Designing a minibinder against a Fibrobacter phage baseplate plug protein

Tyr100 stood out in the target site as an aromatic ring on a strand, able to offer both a nonpolar face and a hydrogen bond. The target was a phage baseplate plug family protein from Fibrobacter, possibly a single domain of it. All structures and binding outcomes here came from a prediction model, and none was measured in an experiment.

Target sequence: MKSYVVPMSVEGSAYFTQTVNLSGQAFSFRFLWNERDQHFYMDVETTDGKKNSVKLVPNNALLGKSSVTDLGDFYLLSQDSSADPEKIEYSQYGSVWNLYWIPFDQEE

Starting binder sequence: QEPPEISDAEFKRIYEYMRRYFGPAFDAEFAKLMKSTKASSSIEYFRRAIVRLIARFFGRFRQ

This is the structural model for those sequences.
């Protein structure tokens, strides 16, 4: 199965929604910036379930145990060798730190 | 509606980031996954190994 970049268009908006198809499953997202702790959070929903208030932190399996999906997980990762996971900033979401869908490895 | 696919080059750059940040323990885990990974091509082989590495290194997803 294919792995995808989940777009995070933060064009001056601390709140936005989108729906994307990942691995043949429709995902509905709601992204909200939390001014107090300086991170984006996401609510994620599929026909199988939902998980609210997922904190978007680097280098972590973001759904973990959930009823949202059994096909994969989301990860906030970077291609920038200078990126500091402990100093993520608003403008870095969707640029320095990207949200990726990575399906679980399917054997043959 | 379909978002951009992660390219093999992107996977390589993500791997290089993790290797630099997490050091030798990450390399050792990747080497183990390379030995146990099967694929139809060398490009798919590398991609599958990285996918398994990300899942293993950043936590368990199905507990």
């Amino acid at each position: 199965m294919k792995s995808y970049v989940v777009p995070m268009s933060v064009e001056g908006s601390a709140y936005f929604t989108q729906t994307v198809n990942l691995s043949g499953q429709a995902f509905s997202f709601r992204f909200l910036w939390n001014e107090r702790d300086q991170h984006f959070y996401m609510d994620v929903e599929t026909t199988d379930g939902k998980k609210n208030s997922v904190k978007l932190v680097p280098n972590n399996a973001l759904l973990g145990k959930s009823s949202v999906t059994d096909l994969g997980d989301f990860y906030l990762l970077s291609q920038d060798s200078s990126a500091d996971p402990e100093k993520i900033e608003y403008s870095q979401y969707g640029s320095v730190w990207n949200l990726y869908w990575i399906p679980f490895d399917q054997e043959e | 509606q379909e978002p951009p696919e992660i390219s093999d080059a992107e996977f390589k750059r993500i791997y290089e980031y993790m290797r630099r940040y997490f050091g030798p323990a990450f390399d050792a885990e990747f080497a183990k996954l390379m030995k146990s990974t099967k694929a139809s091509s060398s490009i798919e082989y590398f991609r599958r190994a990285i996918v398994r590495l990300i899942a293993r290194f950043f936590g368990r997803f199905r507990q």

The 63-residue binder laid its N-terminal loop along the target's N-terminus and met the rest of the site with helices 1 and 3. A script chose swaps in the binder, and each design was built on the running best and compared with it.

1. The first design combined Q1N and Y17M. Binder Gln1, in the loop, had only grazed target Thr19, Val20 and Asn21. Tyr17, in helix 1, had rested against target Ser78, Asp80, Ser81, Ala83 and Trp97, hydrogen-bonding to the Ala83 backbone. Predicted binding was improved, and both swaps entered the running best. Asn1 formed a backbone hydrogen bond with target Asn21, while Met17 touched only Ser81. A better-anchored terminus or a more flexible side chain at 17 may have helped.

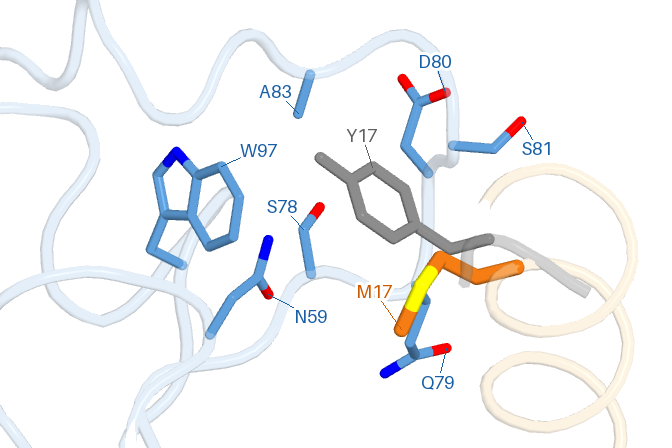
Y17M is shown near target Ser81, Ala83 and Trp97, with the old side chain gray, the new one orange and target residues blue. These views use one predicted model apiece and draw its polar contacts as dashes; the text counts only contacts that most of the models share.

2. Next came E2Q and I54Y. Binder Glu2 had leaned on and hydrogen-bonded to target Tyr4; Ile54, in helix 3, had nestled against target Tyr75, Leu77 and Ile102. The design was predicted to bind far worse. Gln2 kept the Tyr4 contacts, but Tyr54 reached only Tyr75, and binder Phe58 lost target Tyr75 and Leu77. The ring probably fitted this hydrophobic patch poorly.

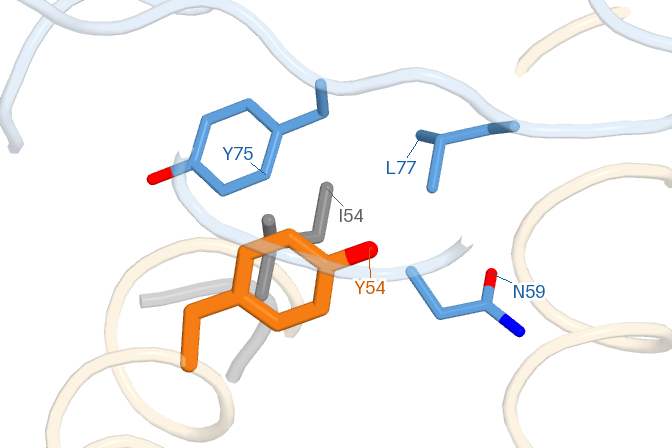
I54Y is shown beside target Tyr75 and Leu77, with the old binder overlaid on the new pose.

3. M17K and R62K replaced binder Met17, which had touched target Ser81, and Arg62, which had touched target Asn60 from the C-terminal loop. The result was far inferior by the score. The model could not place the binder reliably, leaving no contacts to interpret. A charge at 17 may have been costly to bury.

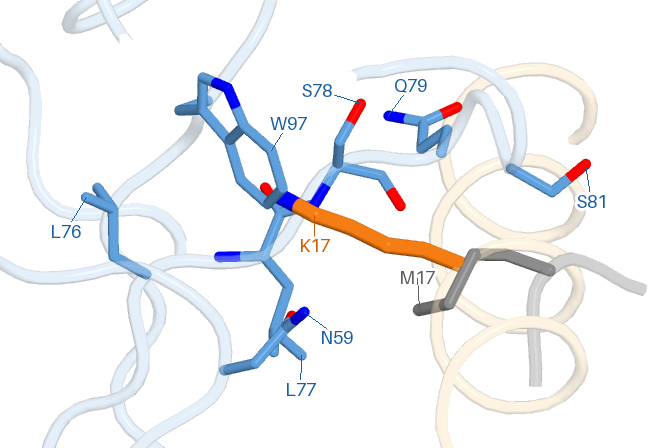
M17K is overlaid on the earlier pose near target Gln79 and Ser81.

4. I6S and F58N made two nonpolar positions polar. Binder Ile6 had contacted target Ser3, Tyr4 and Tyr100, with a backbone hydrogen bond to Ser3. Phe58, in helix 3, had covered target Asn59, Tyr75 and Leu77. The pair was predicted to destabilize the complex. The binder shifted; Ser6 kept the backbone bond, but Asn58 merely brushed target Asn60. Lost hydrophobic burial was the likely cost.

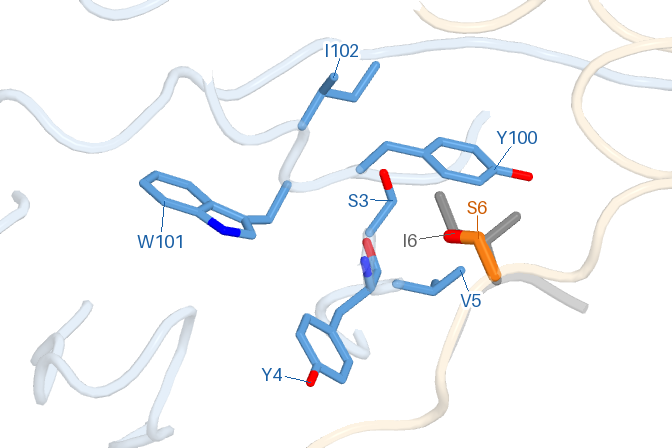
I6S is shown beside target Ser3, Tyr4 and Tyr100.

5. This design carried I14L and I54M. Binder Ile14, in helix 1, had touched target Tyr100, and Ile54 had spanned target Tyr75, Leu77 and Ile102. It was expected to be a much weaker binder. Leu14 traded Tyr100 for Leu77, Met54 lost Leu77, and binder Glu10 lost its hydrogen bond to target Gln79. Unbranched methionine may have filled the patch less snugly than isoleucine.

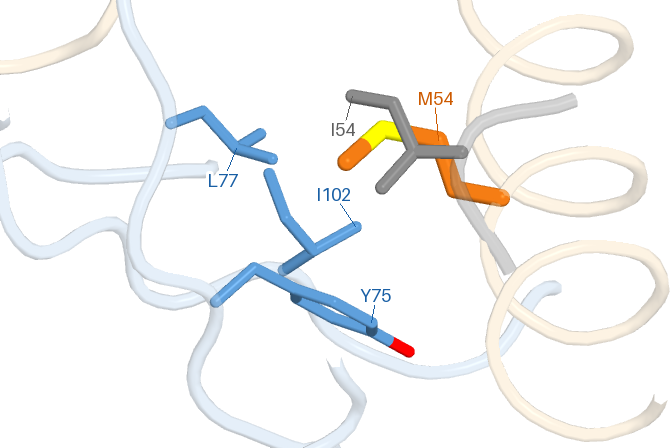
I54M is shown among target Tyr75, Leu77 and Ile102.

6. R13Q was paired with M17Y, which restored the starting tyrosine. In helix 1, Arg13 had hydrogen-bonded to target Gln79, and Met17 had touched target Ser81. Predicted binding was sharply reduced. Gln13 stayed against Gln79 without the bond, while Tyr17 recovered all its original contacts. Together with the first design, this suggested that methionine suited this polar loop better, although the contacts did not explain why.

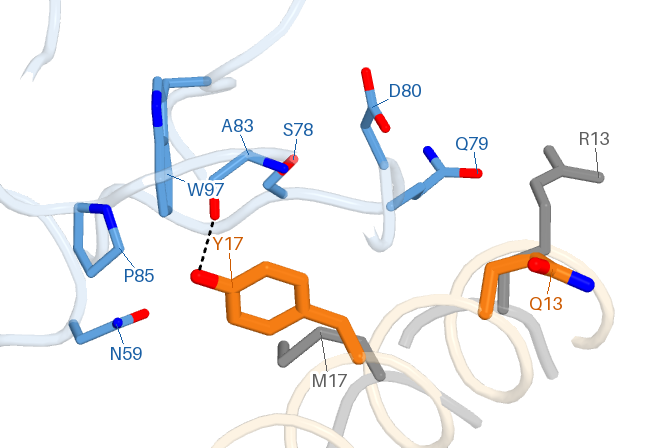
M17Y and R13Q are shown near target Gln79, Asp80, Ala83 and Trp97.

7. E5A accompanied I54M. Binder Glu5, in the N-terminal loop, had lain against target Lys2 and Tyr4 and formed a salt bridge with Lys2; Ile54 had contacted target Tyr75, Leu77 and Ile102. The design was predicted to bind worse. Ala5 kept only Tyr4, the Asn1 backbone bond disappeared, and Met54 again missed Leu77. Either a looser loop or poorer helix packing could have been responsible.

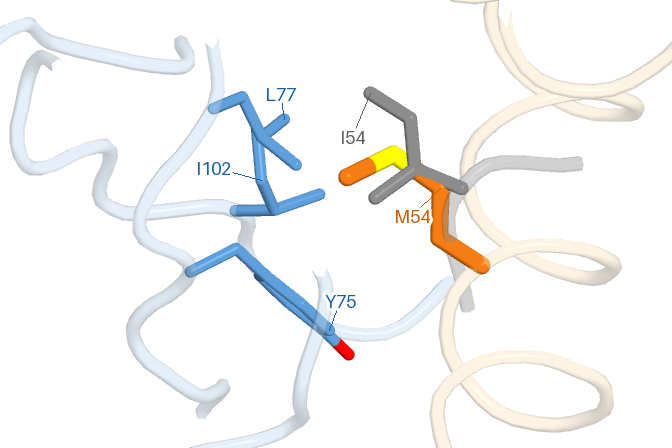
I54M is shown next to target Tyr75, Leu77 and Ile102.

8. Y21N and F58Q replaced two binder rings. Tyr21, in helix 1, had only skimmed target Asn59, whereas Phe58 had pressed on target Asn59, Tyr75 and Leu77. The swaps were predicted to destabilize the complex greatly. Neither amide made more than glancing contact, the binder moved, and its Ile54 lost target Ile102. An amide was probably poor cover for the nonpolar surface under Phe58.

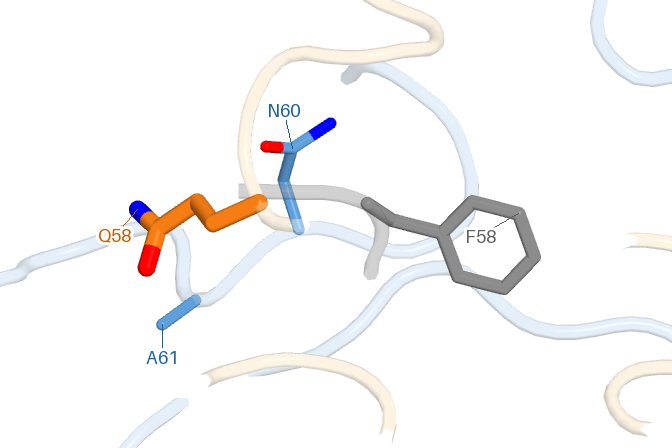
F58Q is shown near target Asn60 and Ala61, with the old binder overlaid on the new pose.

9. The next swaps were E5I and E44P. Binder Glu5 had touched target Tyr4 and paired with Lys2, while Glu44, in helix 3, had no lasting target contact. Predicted binding fell steeply. Ile5 touched both target residues without the salt bridge, Pro44 grazed target Glu108, and binder Asn1 lost its backbone bond. Proline lacks a backbone NH and may have disturbed the helix, though Ile5 could also have contributed.

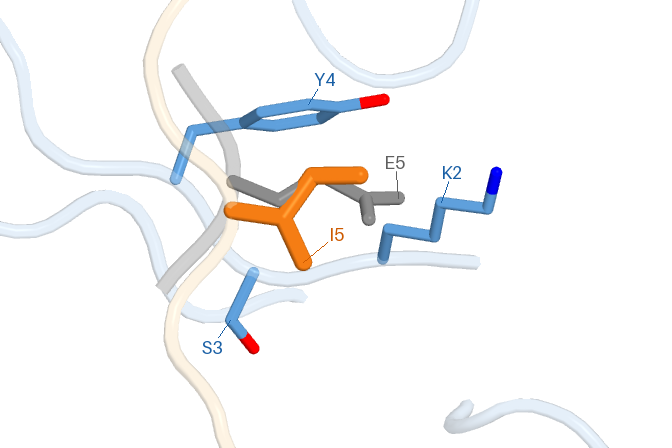
E5I is shown beside target Lys2, Ser3 and Tyr4.

10. E5P and M17E altered binder Glu5, the partner of target Lys2 and Tyr4, and Met17, the partner of target Ser81. This design was expected to be a far weaker binder. No dependable pose emerged. Proline may have constrained the loop, or Glu17 may have been repelled by nearby target Asp80.

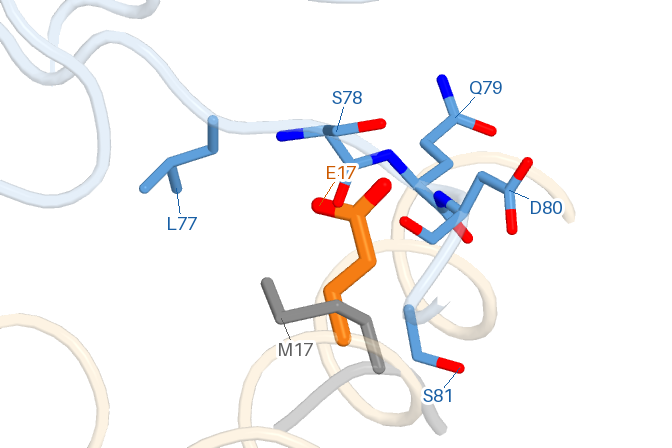
M17E is overlaid on the earlier pose near target Asp80 and Ser81.

11. E2Y and E5M removed two acids from the binder's loop. Both had touched target Tyr4, with Glu2 hydrogen-bonding to it and Glu5 also pairing with target Lys2. The design was predicted to bind much worse. Its placement was uncertain, so no contacts could explain the drop.

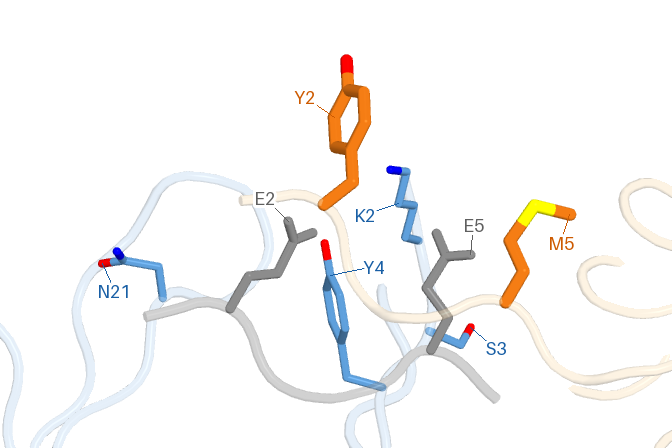
E5M and E2Y are overlaid on the earlier pose beside target Lys2, Tyr4 and Asn21.

12. I14V and F58G shrank two binder side chains. Ile14 had met target Tyr100, and Phe58 had met target Asn59, Tyr75 and Leu77. Predicted binding was greatly reduced. In a displaced pose, Val14 touched target Leu77 and Gln79, while Gly58 hardly reached Asn59 and Asn60. Glycine offered no side chain to bury and may also have loosened helix 3.

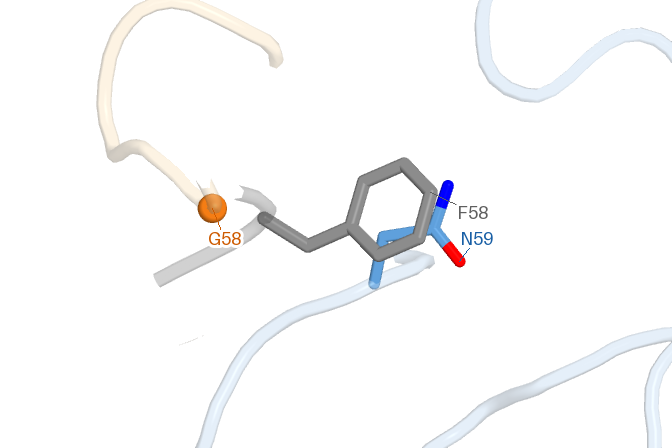
F58G is shown near target Asn59, with the old binder overlaid on the new pose.

13. R20S came with F58Q. Binder Arg20, in helix 1, had hydrogen-bonded to target Ser81, and Phe58 had sat on target Asn59, Tyr75 and Leu77. The design proved far inferior by the score. Ser20 made no steady contact, and Gln58 touched target Asn60 and hydrogen-bonded to the Ala61 backbone. The binder had shifted, as with every replacement of Phe58, suggesting that the ring set its position.

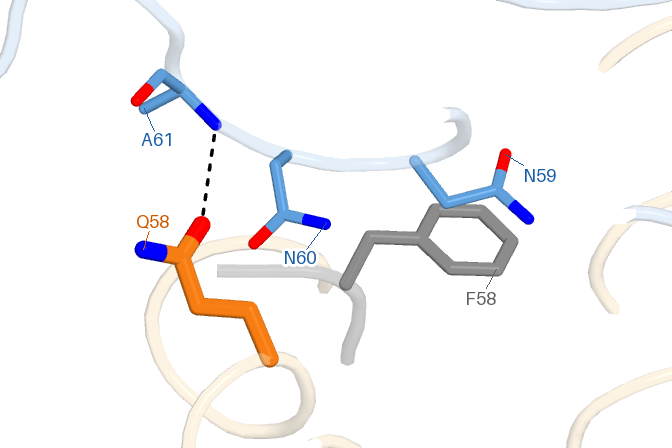
F58Q is shown near target Asn59, Asn60 and Ala61, with the old binder overlaid on the new pose.

14. E2V and R62Y changed both ends of the binder. Glu2 had hydrogen-bonded to target Tyr4, and Arg62 had rested on target Asn60. Predicted binding was essentially unchanged, and the running best stayed. Val2 lay against Tyr4 without the bond, and Tyr62 just brushed target Lys65. Neither lost interaction appeared essential.

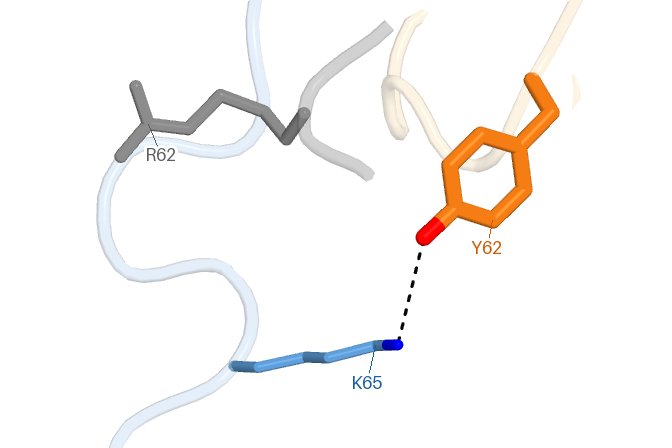
R62Y is shown near target Lys65, with the old binder overlaid on the new pose.

15. E2M and E10K replaced binder Glu2, hydrogen-bonded to target Tyr4, and helix 1's Glu10, hydrogen-bonded to target Gln79. The pair was predicted to destabilize the complex severely. The model found no convincing arrangement. Since Val2 had been tolerated, the charge reversal at 10 was a plausible but unproven cause.

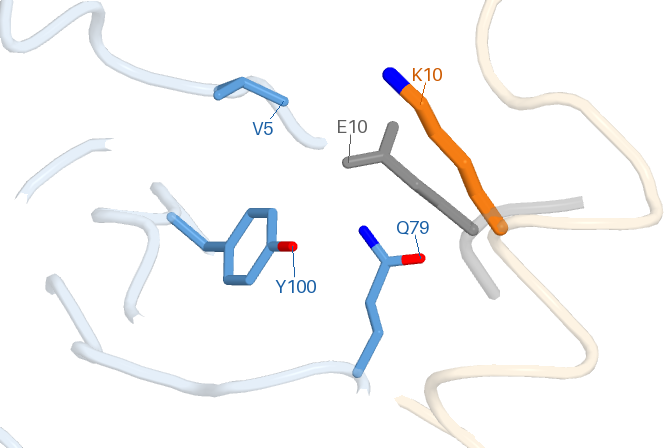
E10K is overlaid on the earlier pose near target Gln79 and Tyr100.

16. E5Y was combined with F11M. Binder Glu5 had touched target Tyr4 and salt-bridged to Lys2; Phe11, in helix 1, had touched target Ser3. The design was predicted to bind about equally well and was not carried forward. Tyr5 kept both contacts and hydrogen-bonded to Lys2, while Met11 scarcely reached Ser3. That hydrogen bond may have stood in for the salt bridge.

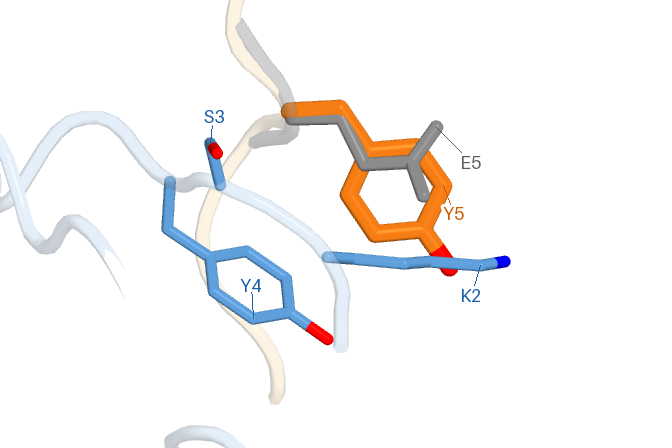
E5Y is shown beside target Lys2, Ser3 and Tyr4.

17. E5D and R62I replaced binder Glu5, which had contacted target Lys2 and Tyr4, and Arg62, which had contacted target Asn60. A much weaker binder was expected from this design, and no trustworthy pose was found. Aspartate kept the charge but may have been too short to reach Lys2; Ile62 could not be ruled out.

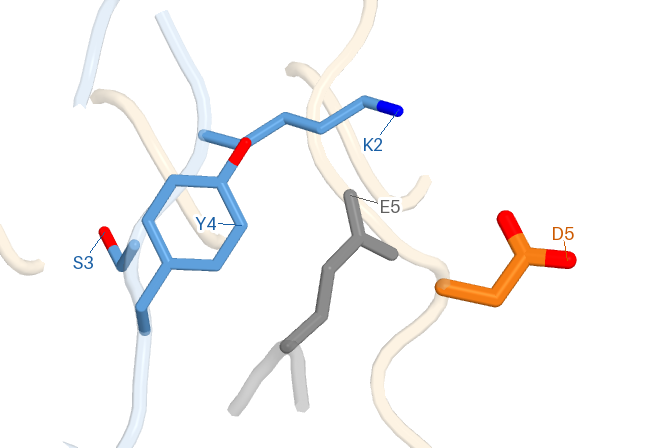
E5D is overlaid on the earlier pose beside target Lys2 and Tyr4.

18. R13G and I14L changed neighbors in helix 1. Arg13 had hydrogen-bonded to target Gln79, and Ile14 had touched target Tyr100. The design was superior by the score and became the running best. Gly13 barely reached Gln79, but Leu14 now spanned target Leu77, Gln79 and Tyr100. Binder Met17 gained Gln79, and binder Tyr21 hydrogen-bonded to target Asn59, although Glu10 lost its bond to Gln79. Removing arginine may have let the helix settle closer. Leu14 had fared badly alongside Met54, so its value probably depended on its neighbors.

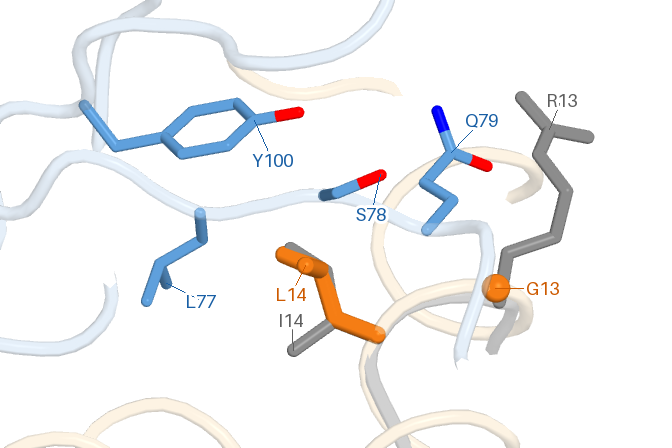
I14L and R13G are shown near target Leu77, Gln79 and Tyr100.

19. E5W and I6M changed adjacent loop residues. Binder Glu5 had contacted target Lys2 and Tyr4, and Ile6 had contacted target Ser3, Tyr4 and Tyr100. Predicted binding was drastically reduced, with no reliable pose. The larger or more flexible side chains may have upset the loop's backbone pairing with the target.

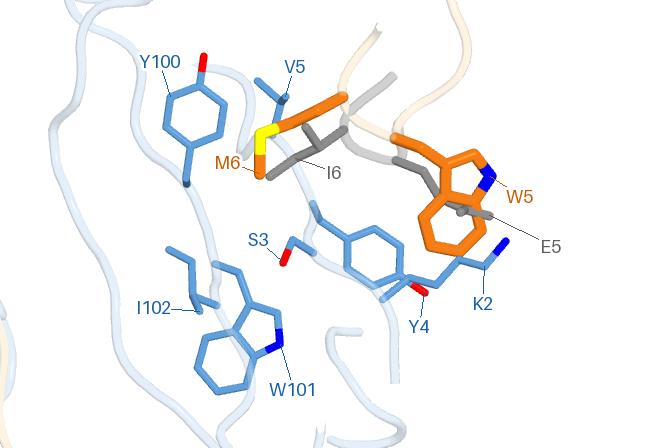
I6M and E5W are overlaid on the earlier pose near target Lys2, Tyr4 and Tyr100.

The overall best was design 18, carrying Q1N, R13G, I14L and Y17M. It was predicted to bind far better than the start, with a confidently modelled interface.

Final binder sequence: NEPPEISDAEFKGLYEMMRRYFGPAFDAEFAKLMKSTKASSSIEYFRRAIVRLIARFFGRFRQ

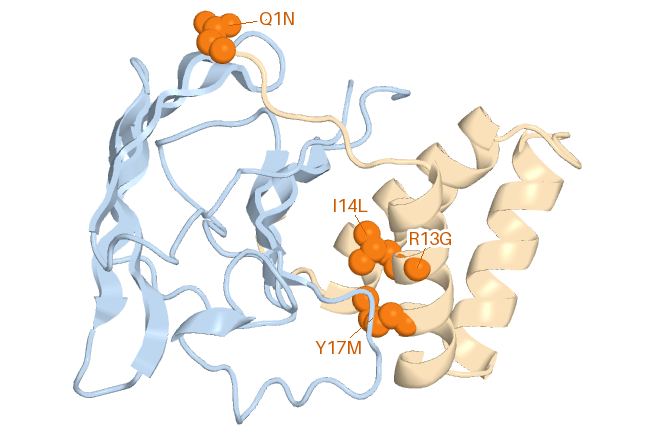
The final complex is shown with the target pale blue, the binder pale orange and side chains that differ from the start as orange spheres.

Because swaps came in pairs, the lessons for single positions remained inferences. The predictions favored a hydrophobic center: an aromatic Phe58 and a branched Ile54 over target Tyr75 and Leu77, Val51 against target Ile102, and Leu14, beside a small Gly13, reaching target Leu77 and Tyr100. They also favored a loop whose Asn1, Pro4 and Ile6 made backbone hydrogen bonds with target Asn21, Val5 and Ser3. Binder position 5 did best with glutamate or tyrosine, each making a polar link to target Lys2, and position 17 with neutral, flexible methionine. Binder Arg52 formed salt bridges with target Asp105 and Glu107, though it was never varied.

The predictions argued against small or polar residues at binder position 58, tyrosine or methionine at 54, and a charge at 17. They also cautioned against lysine at 10, proline at 44, and serine or methionine at 6.